Side-chain changes in a minibinder against a NUDIX hydrolase

The starting design was a 74-residue minibinder that paired one of its strands with a strand of the target, a NUDIX family hydrolase from Bacillota.

Starting design: SSDDEENSVDLYVGGFRLVFRPNTNGIAFRIKGKSYYVSRLGPREVAFKTIQGETLKTMPLKDLQAFVDDFMAQ

Target: MAHTETTLNSQTIFSGRIIEVKKDDIQLENGKKSIREVVVHHGGVCVAAIDQEDRLLLVRQFRYPYGKELLELPAGKIELGEDPRECGIRELQEECGCTADRFEKLAQLYPTPAYCTEVIHIYRASGLHESVQKLDDGEFLDVLRIPFAQAVQMVMDGEISDAKTQIGILKLHLLRQAEGK

In silico complex, binder last:
């Protein structure tokens, strides 16, 4: 038998530009009632893009909740009605000024399943071509290129803290090793 | 055209050849287990930075290789 929890009542207690916060009354499988606090987020994408010199594209940008800049894969939020793959292609061009000949699903990540609905779709991209960068108003970031082997070491040495970036780098590393055989 | 070629440099760090093209804002690399990056301030001017973003030195692009060589020798 699968474990389940049934929603009895759902109340939105905050509705913002990026998230909603719900307070749900639920019934456990043993009949008891409880509460779940849920952050509703429409999700995002990120892209592990490798150029023809075997370098990974990373961005540095300020992350307000942590009060500092982080190193991350190029990433963005999915717009309403937008396909995740189309979002990833768009974000790679907007943030890094690149298009790609190959653009493939790499992973799907639930960063905070205990209370947030966010899903992050991770793609790999190769066969990069230069295009035009189009940062949004108020968006500031630096694009860095690093030899892929060294990006793996950055993850291993704790220099990259962002979860989606660590997963993307490490999974791509393992896949590339398997493909080299 | 010729501006792109004139403002491009190969940087050699720890056995890696890193091509730093005019349309690239930054390149990152590791020296002795720590990460650094170089970002463009202008067509022929760069900043050498810790990976956390602290500028250690600004310099003309043409001086970058010599600076990195000295930095690696420390």
């Amino acid at each position: 038998m699968a474990h389940t929890e049934t929603t009895l009542n759902s109340q939105t207690i905050f509705s913002g530009r990026i998230i909603e916060v719900k307070k749900d009354d639920i019934q456990l499988e043993n009949g008891k009632k409880s509460i779940r606090e849920v952050v509703v987020h429409h999700g995002g994408v990120c892209v592990a893009a490798i150029d023809q010199e075997d370098r990974l594209l990373l961005v540095r940008q300020f992350r307000y909740p942590y009060g500092k800049e982080l190193l991350e894969l190029p990433a963005g939020k999915i717009e309403l009605g937008e396909d995740p793959r189309e979002c990833g292609i768009r974000e790679l061009q907007e943030e890094c000024g690149c298009t790609a000949d190959r653009f493939e699903k790499l992973a799907q990540l639930y960063p905070t399943p205990a209370y947030c609905t966010e899903v992050i779709h991770i793609y790999r991209a190769s066969g990069l071509h230069e295009s035009v960068q189009k940062l949004d108003d108020g968006e500031f970031l630096d694009v860095l290129r690093i030899p892929f082997a060294q990006a793996v070491q950055m993850v291993m040495d704790g220099e990259i803290s962002d979860a989606k970036t660590q997963i993307g780098i490490l999974k791509l590393h393992l896949l590339r090793q398997a493909e080299g055989k | 055209s010729s501006d792109d070629e004139e403002n491009s440099v190969d940087l050699y760090v720890g056995g890696f050849r890193l091509v730093f093209r005019p349309n690239t804002n930054g390149i990152a690399f590791r020296i002795k287990g720590k990460s650094y990056y170089v970002s463009r301030l202008g067509p022929r001017e760069v900043a050498f930075k810790t990976i956390q973003g602290e500028t250690l030195k600004t310099m003309p692009l043409k001086d970058l290789q010599a600076f990195v060589d000295d930095f690696m020798a420390q």

Binder G26 and A28, in strand 3, made backbone hydrogen bonds to target V143 and R145. On one side, binder F16 and L18 rested against target P147. On the other, binder Y37 lay against target R60 and L144, and binder I51 against target L71 and M154. All structures and outcomes here are a model's predictions, plausible but never measured.

1. Once A to I at position 28 was in the sequence, predicted affinity was lower. The alanine had paired with target R145 while its methyl group touched I146. The isoleucine variant could not be placed reliably on the target, so crowding by the larger, branched side chain is only an inference. Alanine stayed.

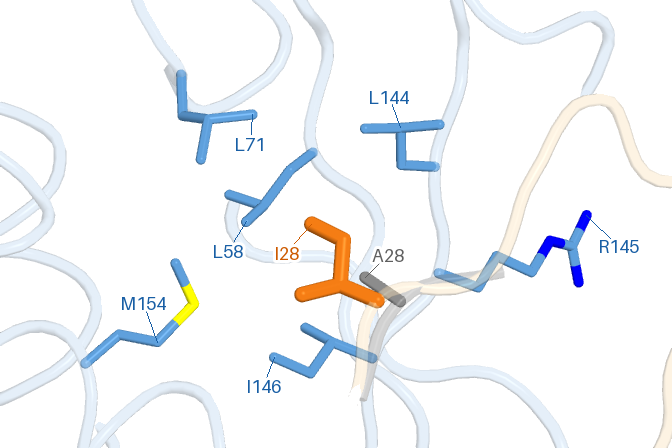
A to I at position 28, with the old side chain gray, the new one orange, and target L58, L71, L144, R145, I146 and M154 blue. Throughout, dashed lines are the polar contacts of just the one model drawn; the text counts only contacts that most of the models share.

2. With Q to E at position 52, modelled affinity seemed about the same as that of the working design, the best so far. Both loop residues made a backbone hydrogen bond to target R60, and the added charge formed no salt bridge. Glutamine was retained.

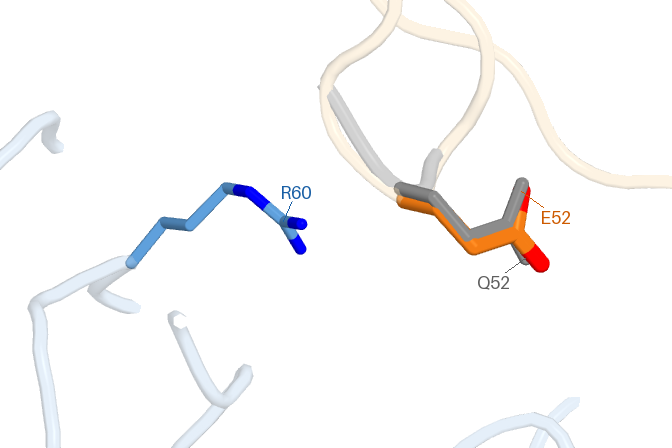
Q to E at position 52, beside target R60.

3. V to P at position 19: predicted binding improved over the working design. Like valine, proline in strand 2 touched target E53 and made a backbone hydrogen bond to R55, while binder R21 lost its salt bridge to target E53. These contacts do not explain the gain, though the ring may have held the backbone in a suitable shape. Proline was carried forward.

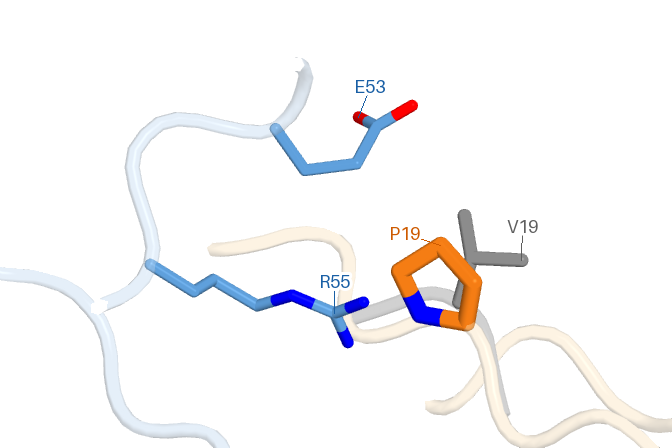
V to P at position 19, with target E53 and R55.

4. For the variant with T to I at position 24, binding was predicted to improve. This loop threonine had touched target R145 at the start but had no steady contact in the working design. Isoleucine settled against R145, plausibly because a larger nonpolar group suits the hydrocarbon stretch of an arginine. Binder N23 also gained contact with target E130, and the mutation was kept.

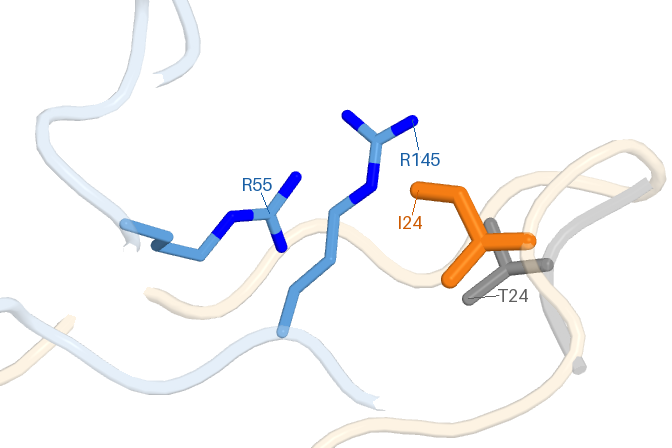
T to I at position 24, near target R55 and R145.

5. Once N to Q at position 25 was in place, computed affinity was higher. Asparagine in this loop had only leaned on target V143. Glutamine, one methylene longer, added hydrogen bonds to target Q133 and the V143 backbone, apparently outweighing a hydrogen bond lost between binder N23 and target E130. It joined the working design.

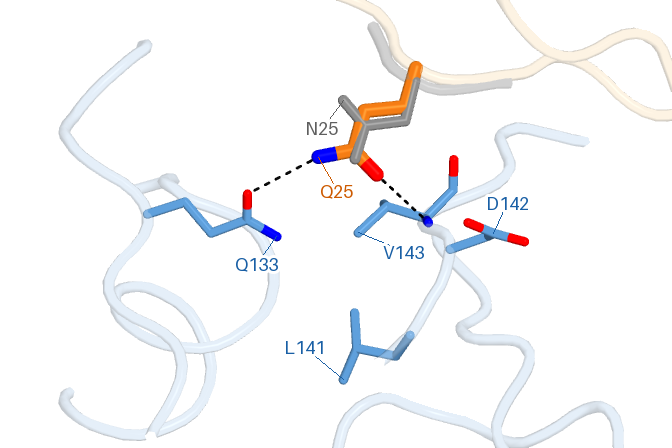
N to Q at position 25, with target Q133, L141, D142 and V143.

6. The variant with Q to D at position 52 seemed roughly level with the working design in predicted affinity. As with glutamate, only the backbone bonded to target R60, suggesting that the side chain mattered little. Glutamine stayed.

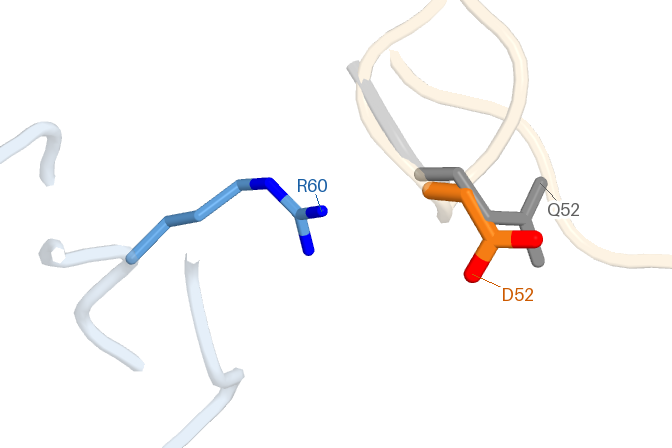
Q to D at position 52, beside target R60.

7. P to D at position 19, R to Y at position 30 and G to Y at position 33: predicted binding deteriorated sharply. The aspartate brought negative charge close to target E53. In strand 3, tyrosine 30 still lay against the target and hydrogen-bonded to D157, but arginine's salt bridges to D157 and E159 were gone. Tyrosine 33 reached target D157, which the loop glycine had only grazed, and binder I51 lost contact with target M154. Poorer charge matching was a likely cause, but this step could not single out one mutation. None was kept.

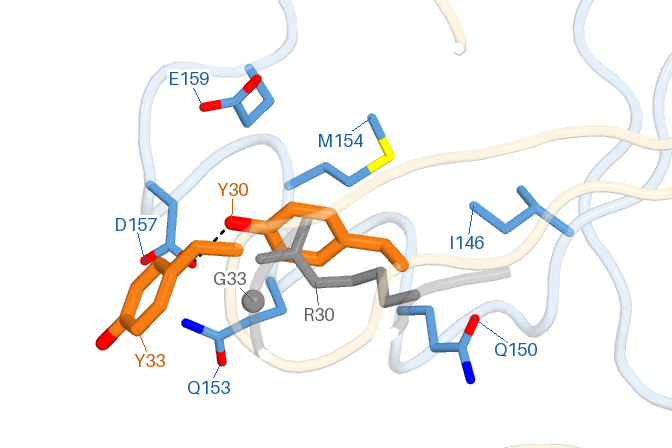
R to Y at position 30 and G to Y at position 33, with target I146, Q150, Q153, M154, D157 and E159.

8. For the variant with F to Y at position 16, G to A at position 26 and S to L at position 39, modelled binding improved. Tyrosine in strand 2 preserved the ring's contacts with target P147 and Q150. Alanine maintained the strand pairing and set a methyl group against target L144. Leucine in strand 4 reached target D142, where serine had made no lasting contact. The added packing may have helped, though the individual contributions were not separated. All three were carried forward.

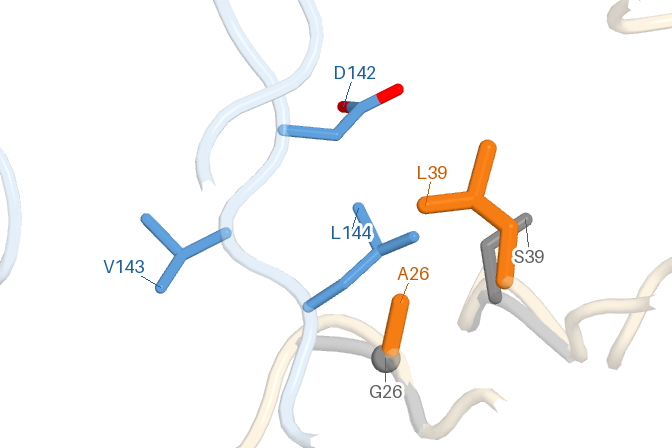
G to A at position 26 and S to L at position 39, with target D142, V143 and L144.

9. Once R to H at position 30 was introduced, predicted affinity was far lower. Histidine still touched target Q150 and Q153 but lost the salt bridges to D157 and E159 and the backbone hydrogen bond to Q150. Binder S35 also came away from target M154. Together with step 7, this suggested that the acidic patch needs arginine's reach and charge, which a short, mostly neutral histidine lacks. Arginine remained.

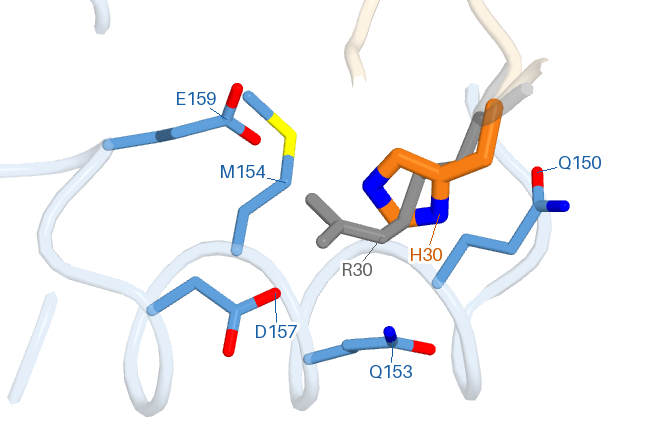
R to H at position 30, with target Q150, Q153, M154, D157 and E159.

10. With Q to N at position 25, computed affinity seemed about equal to the working design's. Asparagine gave up the bond to target Q133 but touched D142 and V143 and, unlike before step 5, hydrogen-bonded to the V143 backbone. That bond may explain why the reversal cost little in this background. Glutamine was retained.

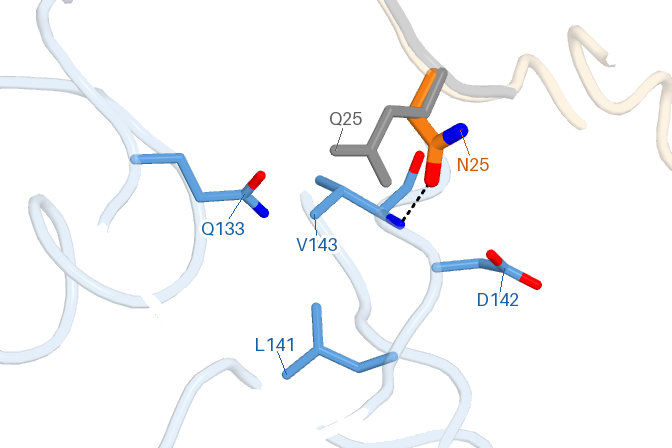
Q to N at position 25, near target Q133, L141, D142 and V143.

11. L to V at position 18: modelled binding deteriorated against the working design. Leucine in strand 2 had rested on target P147, whereas valine, apparently too short to reach it, merely brushed R55. Binder Y16 also lost contact with target Q150. Leucine stayed.

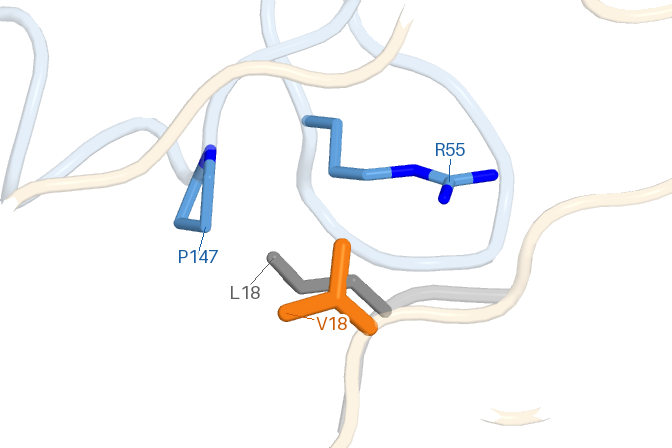
L to V at position 18, with target R55 and P147.

12. For the variant with G to E at position 14, predicted binding was essentially unchanged. Neither residue in this loop engaged the target consistently, and the mutation was dropped.

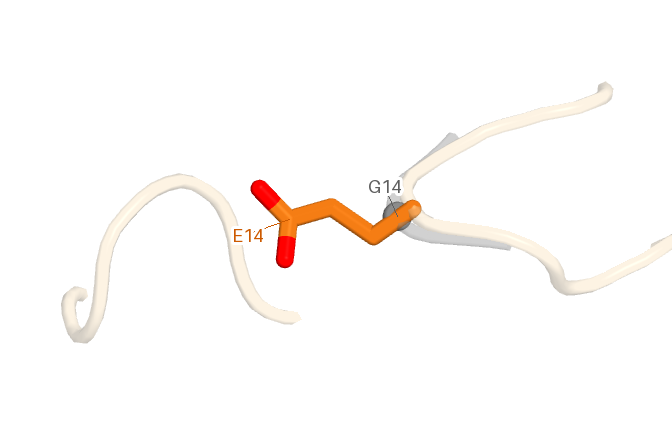
G to E at position 14, with no target residue close enough to draw.

13. Once Q to L at position 25 was in the sequence, expected affinity was lower. Leucine touched target D142, but its nonpolar side chain could not hydrogen-bond to Q133 or the V143 backbone. Binder L39 also lost its contact with target D142. Either loss could have contributed, and glutamine stayed.

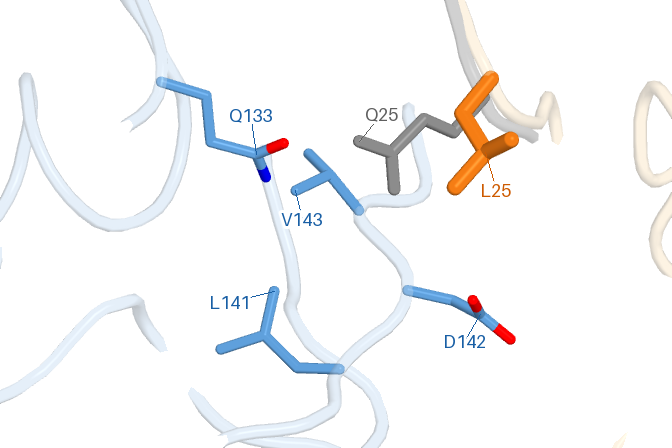
Q to L at position 25, with target Q133, L141, D142 and V143.

14. The variant with Q to R at position 74 seemed to match the working design in modelled affinity. The binder's C-terminal residue had no stable target contact in either form and was left as glutamine.

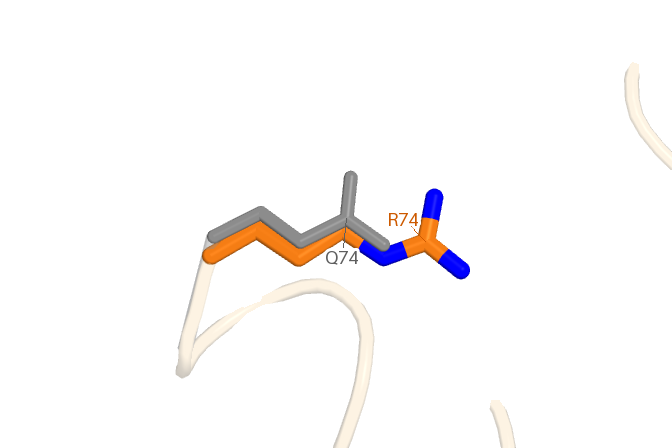
Q to R at position 74, with no target residue near enough to show.

15. M to A at position 72: predicted binding held about steady. This position in helix 2 made no persistent target contact before or after, and methionine remained.

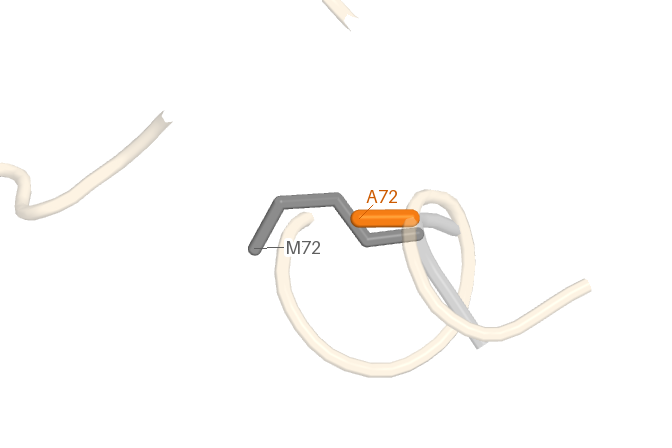
M to A at position 72, with no target residue within drawing range.

The best design came from step 8, also carried the mutations of steps 3, 4 and 5, and was predicted to bind far better than the start, with a confidently modelled interface.

Final design: SSDDEENSVDLYVGGYRLPFRPNIQAIAFRIKGKSYYVLRLGPREVAFKTIQGETLKTMPLKDLQAFVDDFMAQ

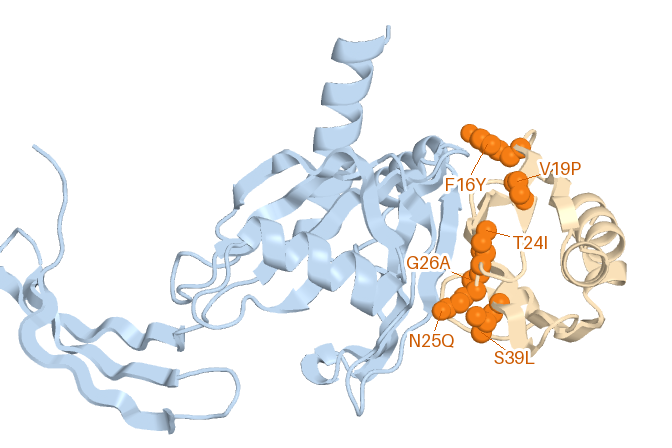
The final complex, with the target pale blue, the binder pale orange and side chains that differ from the start as orange spheres.

The predictions favor a binder strand paired with target V143 and R145, with small alanines at positions 26 and 28, and arginine at 30 facing target D157 and E159. Around that strand they favor an aromatic ring at 16 and leucine at 18 over target P147, proline at 19, isoleucine at 24 against target R145, and an amide at 25 that can hydrogen-bond to the target backbone. Leucine at 39, like alanine at 26, was supported only in combination, while binder S35, Y37 and I51 made contacts but were never varied. The predictions argue against branched bulk at 28, a shorter side chain at 18, a nonpolar one at 25, loss of the positive charge at 30 and, less certainly, an acid at 19 beside target E53.